The target was the S1 motif domain-containing protein from Pseudoalteromonas.

Target sequence: MKIQSNEIISVKVKSIEQYGVLVEADGYEGIVHIPNLSWNIYGVQKGMSNYFSIGDILDAMVLDSSTVPFNASFKDAHQELSPWNKVSKYLINTIHKAKVVTRTDFGYFLELEKGLRVLLHNEKSIPEMSEGEIVSVKINSIDQEKKKIVVSYVFPENNSNKPQ

Starting binder sequence: MDYSKLEVQNKIEDEEGGRFYFTARVEDARIYIILRKDGSPVYLSTEKNLDKEEIVKEVRKFIQ

Predicted structure:
């Protein structure tokens, strides 16, 4: 059987590795790299063995069939699980709670909901935040094609500065 | 082994983690390697006993 790019195929999990999940289909060997494992990006990175077992039969989208191993994606085979399907419920300039996920050189990544990552750029007045902390953010922009949401930090209301 | 003939087959970027996931091959030997954006290695696995420094050197060329 030939394996073709952009097709969803049934694969068997052969091993779970630090770089991804090795699979097979019809005698062909494949790789699903860490970023392509799940729409639950942070959950799966914390414990791949909670999500995958050797011998599992799963659907995978073939990304590149010209190589051995072929390159595939479990995430792209399950677009119905994408949090982006309902992203239109989030409106520009509205305020939402988000959970701090990680600090980077250019700011913080947070989650509005499981798998819906947002970027808070460095600003000199934002507080230092810890992983797991819930903060308020305002949506500045949404780019659905690039799957990018940029937010700004919303300070808690401070009535002491405006006693009137 | 002529590492100048190393072929990068796939490159997947994890922008948040600042990492690139590569599959590569030199002759018949498969290579799985994770590099940071600055080219420093996080993880390297090979099918054969290959020179890790030469692999990292060659794969760094594909970060840009």
């Amino acid at each position: 059987m030939k394996i073709q790019s952009n097709e969803i195929i049934s694969v068997k999990v052969k091993s779970i590795e630090q770089y991804g999940v090795l699979v097979e289909a019809d005698g062909y060997e494949g790789i699903v790299h860490i970023p392509n494992l799940s729409w639950n990006i942070y959950g799966v990175q914390k414990g791949m063995s909670n999500y995958f077992s050797i011998g599992d039969i799963l659907d995978a989208m073939v990304l590149d069939s010209s190589t051995v191993p072929f390159n595939a994606s479990f995430k792209d085979a399950h677009q119905e699980l994408s949090p982006w399907n309902k992203v239109s419920k989030y409106l520009i300039n509205t305020i939402h709670k988000a959970k701090v996920v990680t600090r980077t050189d250019f700011g913080y990544f947070l989650e509005l909901e499981k798998g819906l990552r947002v970027l808070l750029h460095n600003e000199k007045s934002i507080p230092e935040m810890s992983e797991g902390e819930i903060v308020s953010v305002k949506i500045n922009s949404i780019d659905q094609e690039k799957k990018k949401i940029v937010v700004s930090y919303v300070f808690p209301e401070n009535n002491s500065n405006k006693p009137q | 082994m002529d590492y100048s003939k190393l072929e990068v087959q796939n490159k997947i970027e994890d922008e948040e983690g600042g990492r690139f996931y590569f599959t590569a091959r030199v002759e018949d030997a498969r290579i799985y390697i994770i590099l940071r954006k600055d080219g420093s290695p996080v993880y390297l696995s090979t099918e054969k006993n290959l020179d890790k420094e030469e692999i990292v050197k060659e794969v760094r060329k594909f970060i840009q």

All structures were computed, and so was every judgment of whether a swap strengthened, weakened or maintained binding; nothing was measured.

## Candidate 1: E16R + R30H

Compared with the parent, initially the starting binder, E16R + R30H produced far looser predicted binding. No reliable complex emerged. The binder's Glu16 had formed a salt bridge with target Arg117 and a hydrogen bond with Tyr42, while its Arg30 had paired with target Glu29. The swaps put like charges together at one site and largely removed the charge at the other, so either could have been responsible.

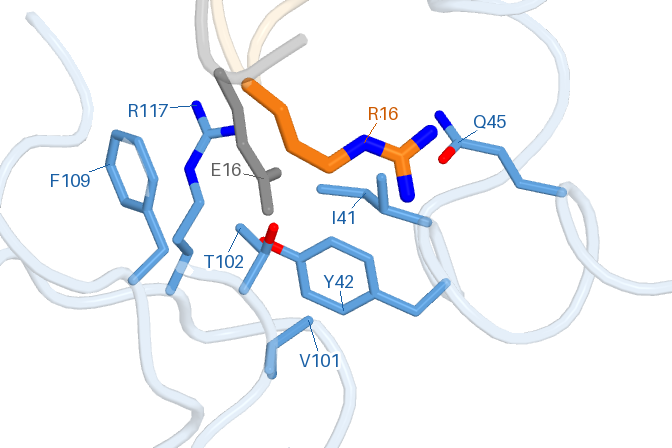
E16R overlaid on the parent's pose near target Tyr42, Phe109 and Arg117, with the old side chain gray, the new one orange and target residues blue. These views use one predicted model apiece and draw its polar contacts as dashes; the discussion ignores those that don't recur across predictions.

## Candidate 2: N10M + F22D

Relative to the parent, N10M + F22D was predicted to bind far worse. Its placement on the target was uncertain. Methionine could not reproduce the hydrogen bond from binder Asn10 to target Asp64. The binder's Phe22 had only grazed target His33, so a charge at this strand position may instead have disturbed the binder's own fold.

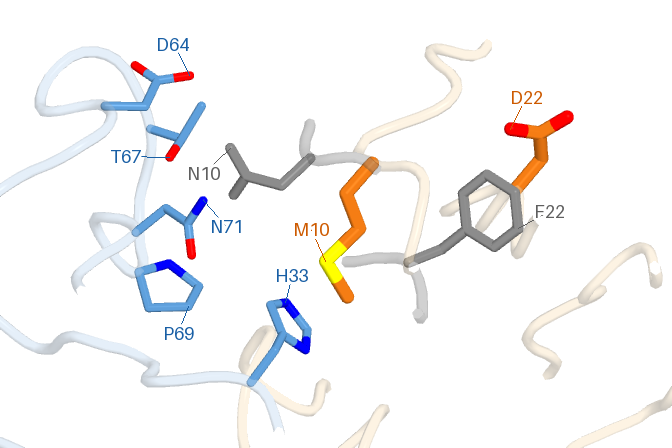
N10M + F22D overlaid on the parent's pose near target His33, Asp64 and Asn71.

## Candidate 3: Q9D + N10L

Set against the parent, Q9D + N10L was computed to be far worse. The model found no convincing arrangement. On the binder's first strand, Gln9 had rested against target Thr67, and Asn10 against Asn71. Leucine gave up the hydrogen bond to target Asp64, while aspartate brought a negative charge into the same neighborhood.

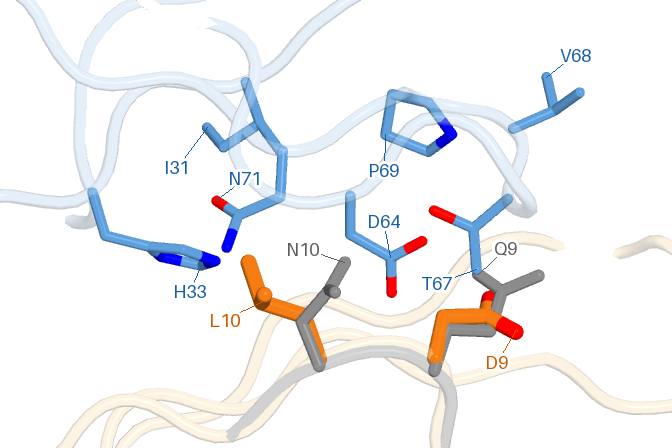
Q9D + N10L overlaid on the parent's pose near target Asp64, Thr67 and Asn71.

## Candidate 4: Y3L + I12E

With Y3L + I12E, the binder's predicted engagement was severely impaired. The complex could not be modelled dependably. Binder Tyr3 had made no lasting contact, whereas Ile12 had lain against target His33 and Pro35. The cost of burying a carboxylate against those rings made I12E the likelier cause, although it was not tested alone.

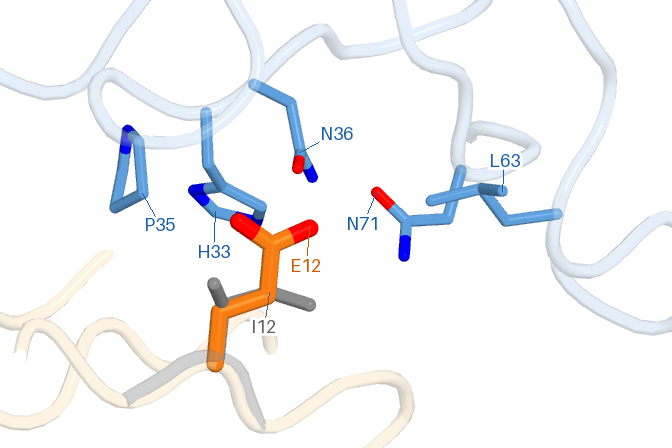
I12E overlaid on the parent's pose near target His33 and Pro35.

## Candidate 5: N10Y

For predicted binding, N10Y was strongly detrimental. This single swap left the binder without a well-defined position. Replacing its Asn10 removed the amide that had bonded to target Asp64, and tyrosine apparently offered no adequate substitute in this parent.

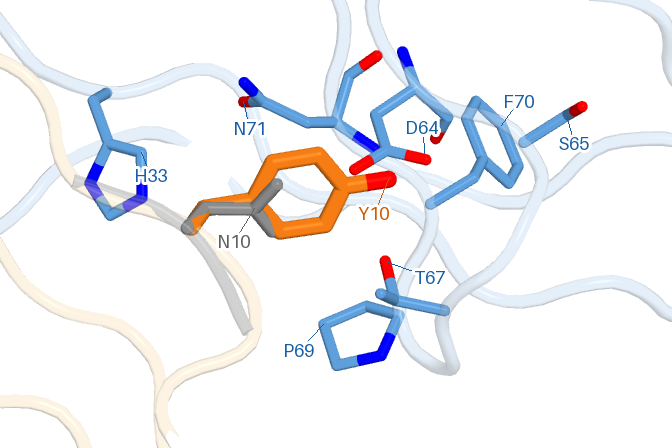
N10Y overlaid on the parent's pose near target His33, Asp64 and Asn71.

## Candidate 6: N10Y + I34H

N10Y + I34H gave looser predicted binding than the parent. The pair also replaced binder Ile34, a third-strand residue touching target Tyr19. The decline was smaller than with N10Y alone, but without a trustworthy structure the contacts could not explain why.

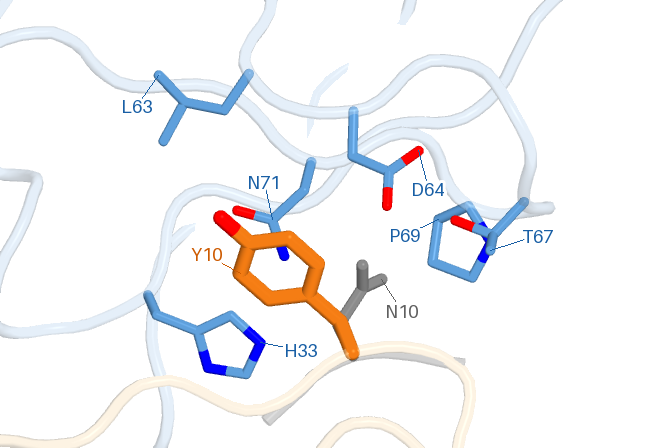
N10Y near target His33, Asp64 and Asn71.

## Candidate 7: I12D + D14S

Relative to the parent, I12D + D14S was expected to bind much more weakly. Its docking was again unresolved. Binder Asp14 had merely brushed target Pro35 and Gln45, so suspicion fell on position 12, where a second acidic replacement had now accompanied a large loss.

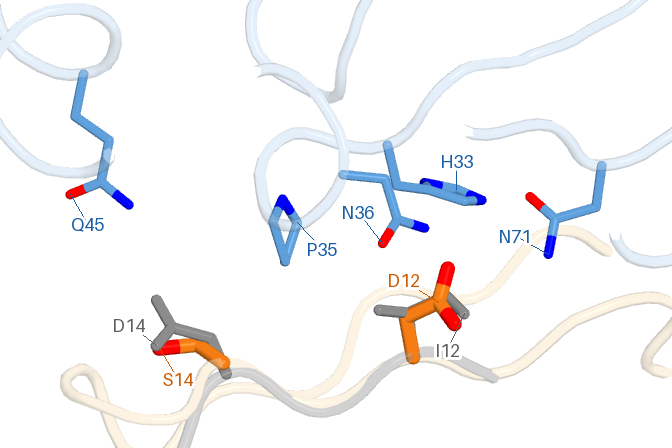
I12D + D14S overlaid on the parent's pose near target His33, Pro35 and Gln45.

## Candidate 8: Q9L

The calculation rated Q9L better than the parent. Binder Leu9 touched target Thr67 as glutamine had, and its nonpolar side chain may have suited the threonine's methyl group better. The gain came despite a lost hydrogen bond from binder Arg25 to the backbone of target Val68. This candidate became the parent.

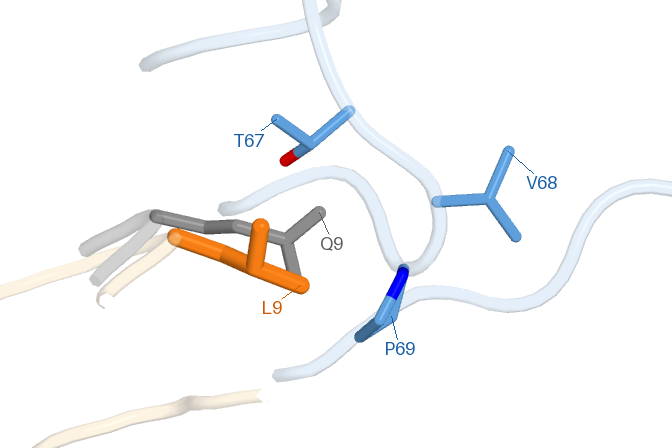
Q9L near target Thr67, Val68 and Pro69.

## Candidate 9: L9W + E16D

Once the binder took on L9W + E16D, its engagement was expected to be impaired. Its Trp9 reached beyond target Thr67 to Val68 and Pro69. The shorter Asp16 kept the salt bridge with target Arg117 but lost the hydrogen bond to Tyr42. That loss may have outweighed the added surface, or tryptophan itself may have fitted poorly.

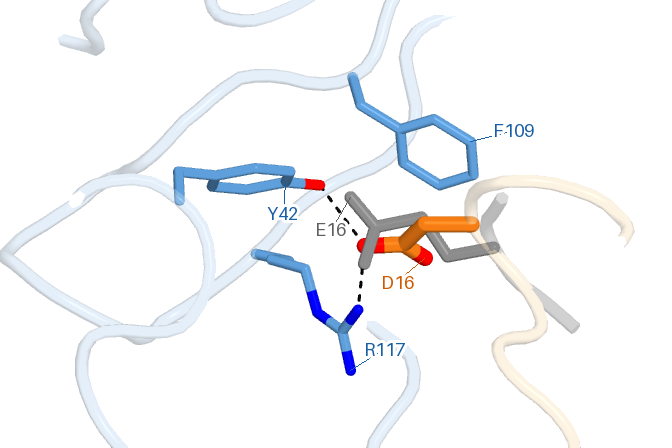
E16D near target Tyr42, Phe109 and Arg117.

## Candidate 10: Y32V + Y43T

Y32V + Y43T was highly detrimental to modelled binding. Binder Tyr32 had covered a largely hydrophobic patch of target Tyr19, Leu22, Ile31 and Pro69, of which valine reached only Tyr19 and Ile31. On the fourth strand, Thr43 lost target Tyr19 and scarcely reached Gln18. Binder Arg30 gained contacts with target Tyr19 and Leu22, but binder Glu47 approached the like-charged target Glu29. Uncovering the patch was a plausible cause.

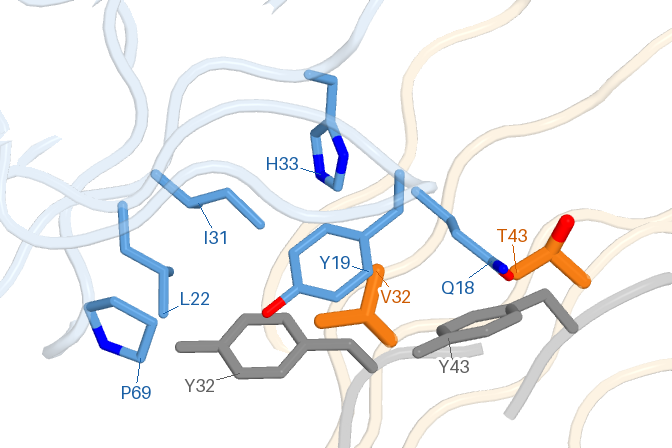
Y32V + Y43T near target Gln18, Tyr19, Leu22, Ile31 and Pro69.

## Candidate 11: E47N

E47N produced predicted binding about equivalent to the parent's. Neither residue at this binder loop position touched the target consistently, so removing the charge apparently mattered little. The swap was not kept.

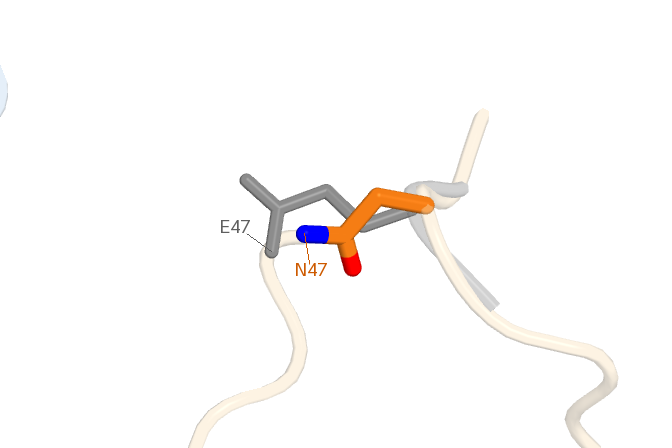
E47N, with no target residue near enough to draw.

## Candidate 12: I34A

Relative to the parent, I34A was predicted to bind better. Alanine gave up the contact with target Tyr19, but binder Tyr43 gained a hydrogen bond to that residue's backbone. Removing bulk may have let the neighboring strand settle more favorably, even though binder Ile12 lost target Pro35 and binder Tyr32 lost Leu22. I34A was carried forward.

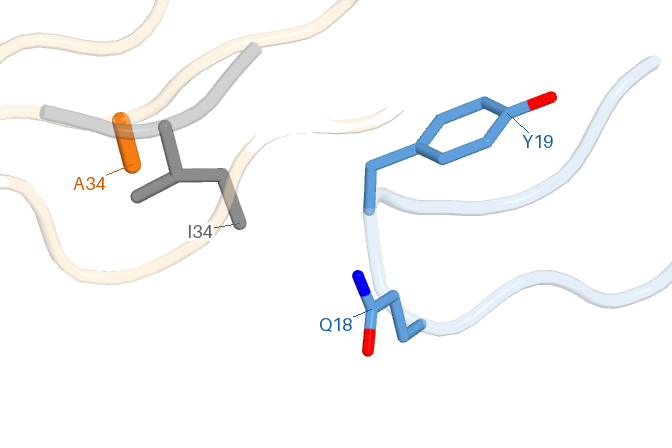
I34A near target Gln18 and Tyr19.

## Candidate 13: F22A + T23N

Against the parent, F22A + T23N was computed to be much worse. On the binder's second strand, Asn23 still touched target Pro69 but lacked threonine's hydrogen bond to His33. Binder Glu15 also lost its salt bridge with target Lys148, and new hydrogen bonds from binder residues 9 and 10 did not compensate. Position 22 remained marginal to the interface, so any harm from alanine probably arose within the binder.

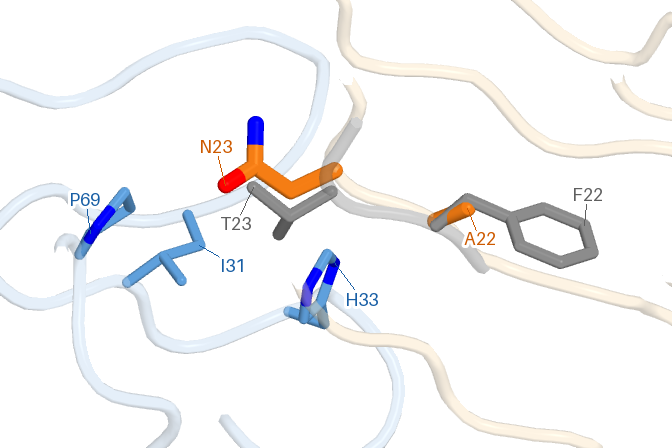
F22A + T23N near target Ile31, His33 and Pro69.

## Candidate 14: N10F + I12T

With N10F + I12T, engagement was predicted to be enhanced. Binder Phe10 traded the hydrogen bond to target Asp64 for broad contact with His33, Leu63, Asp64 and Asn71, while Thr12 stayed against His33. Binder Thr23 gained a hydrogen bond to target Asn71, and the Glu15 salt bridge to target Lys148 was lost. The bond to Asp64 was thus dispensable here, perhaps because the smaller Thr12 made room for a ring. Both swaps entered the parent.

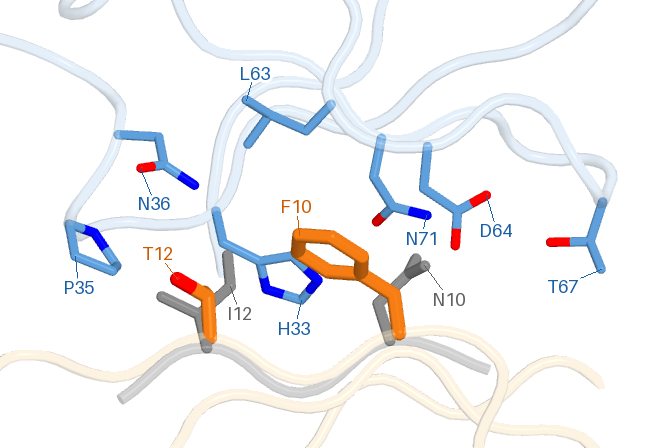
N10F + I12T near target His33, Leu63, Asp64 and Asn71.

## Candidate 15: T12R + Y43S

For predicted binding, T12R + Y43S was severely detrimental. No credible complex was obtained. Arginine placed a long, charged side chain where binder Thr12 had met target His33, and serine removed the ring that had contacted target Tyr19. Their effects could not be separated, but every charged residue tried at position 12 had accompanied a large decline.

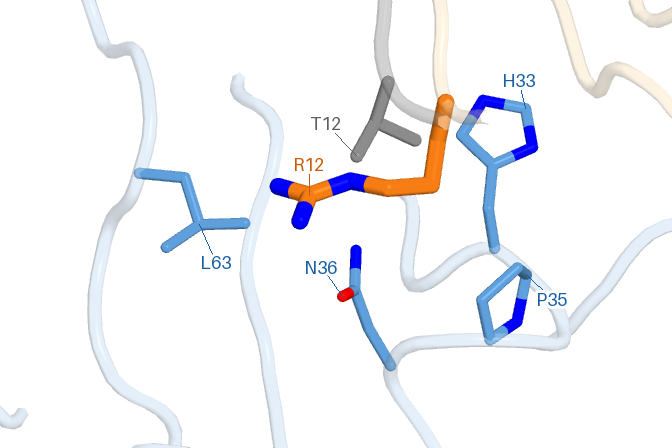
T12R overlaid on the parent's pose near target His33, Pro35 and Asn36.

## Candidate 16: F10Y

F10Y yielded looser predicted binding than the parent. Binder Tyr10 touched the same target residues as phenylalanine, so the contacts did not explain the difference. Its hydroxyl may have been partly buried without a good partner, consistent with tyrosine's earlier showing here.

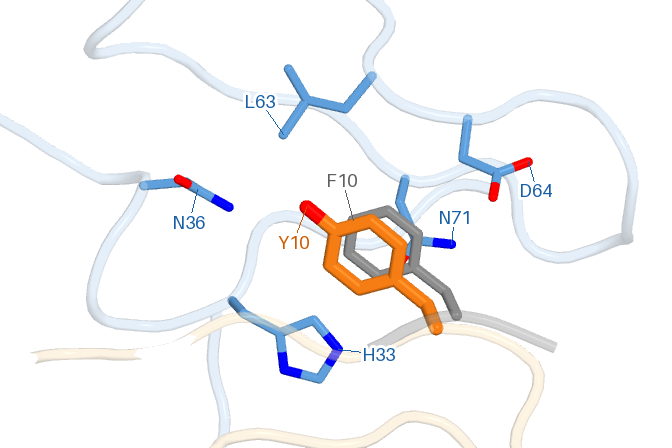
F10Y near target His33, Leu63, Asp64 and Asn71.

## Candidate 17: G17Q + Y43A

Relative to the parent, G17Q + Y43A was predicted to bind more tightly. Where the binder's loop glycine had made no steady contact, Gln17 lay against target Tyr42 and hydrogen-bonded to Gln45. Binder Ala43 touched target Gln18 instead of Tyr19, giving up the backbone hydrogen bond. Binder Phe10 shifted from target His33 and Leu63 toward Ile31, Pro69 and Phe70, and binder Thr23 lost its bond to Asn71. Neither swap could be credited alone, but Tyr43 was evidently replaceable. Both were retained.

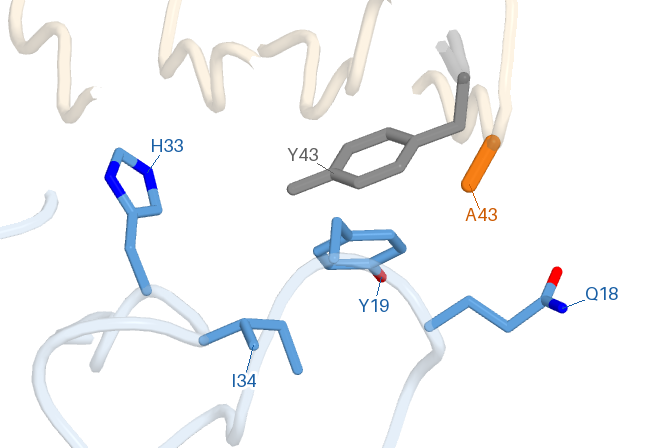
Y43A near target Gln18 and Tyr19.

## Candidate 18: K37R

The calculation rated K37R about equal to the parent. Either basic residue in this binder loop only skimmed target Asp105 and Phe106. Elsewhere, binder Glu16 gained contact with target Arg117 while binder Gln17 lost its bond to Gln45. The parent was kept.

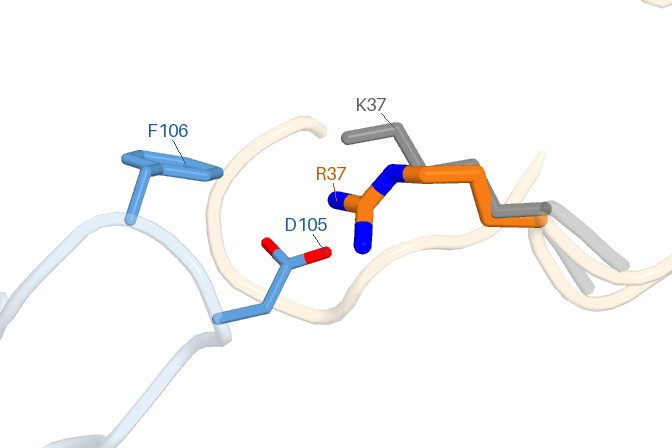
K37R near target Asp105 and Phe106.

## The resulting design

Candidate 17 was the best overall, carrying Q9L + N10F + I12T + G17Q + I34A + Y43A. It had a confidently modelled interface and was predicted to bind far better than the starting binder.

Final binder sequence: MDYSKLEVLFKTEDEEQGRFYFTARVEDARIYIALRKDGSPVALSTEKNLDKEEIVKEVRKFIQ

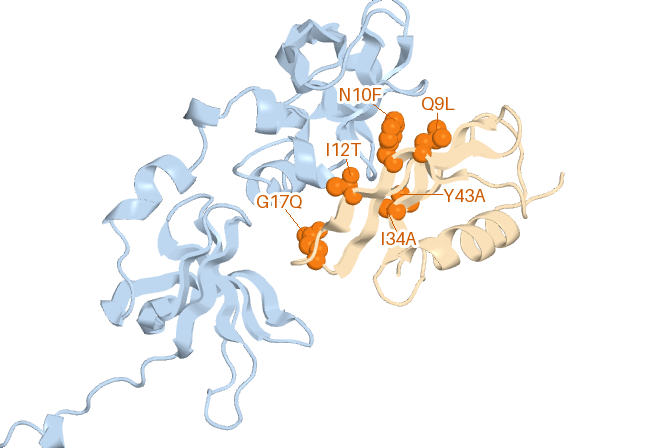
The final complex, with the target pale blue, the binder pale orange and side chains that differ from the start as orange spheres.

The predictions favored nonpolar and aromatic side chains over the target's strands and adjoining loops: binder Leu9 against Thr67, Phe10 against Ile31, Pro69 and Phe70, Tyr21 against His33 and Pro35, and Tyr32 over Tyr19, Leu22, Ile31 and Pro69. Small, neutral threonines at binder positions 12 and 23 supplied hydrogen bonds to target His33.

Around this core, the modelled interface paired binder Glu15, Glu16 and Arg30 with target Lys148, Arg117 and Glu29, respectively, and binder Asp14 and Gln17 hydrogen-bonded to target Tyr42 and Gln45. Alanine was preferred to isoleucine at binder position 34 and was accommodated at 43.

The predictions argued directly against tyrosine at binder position 10. Less directly, since the evidence came from paired swaps, they disfavored charging position 12, shortening or reversing the charge of Glu16, replacing Phe22 or Thr23, and shrinking Tyr32.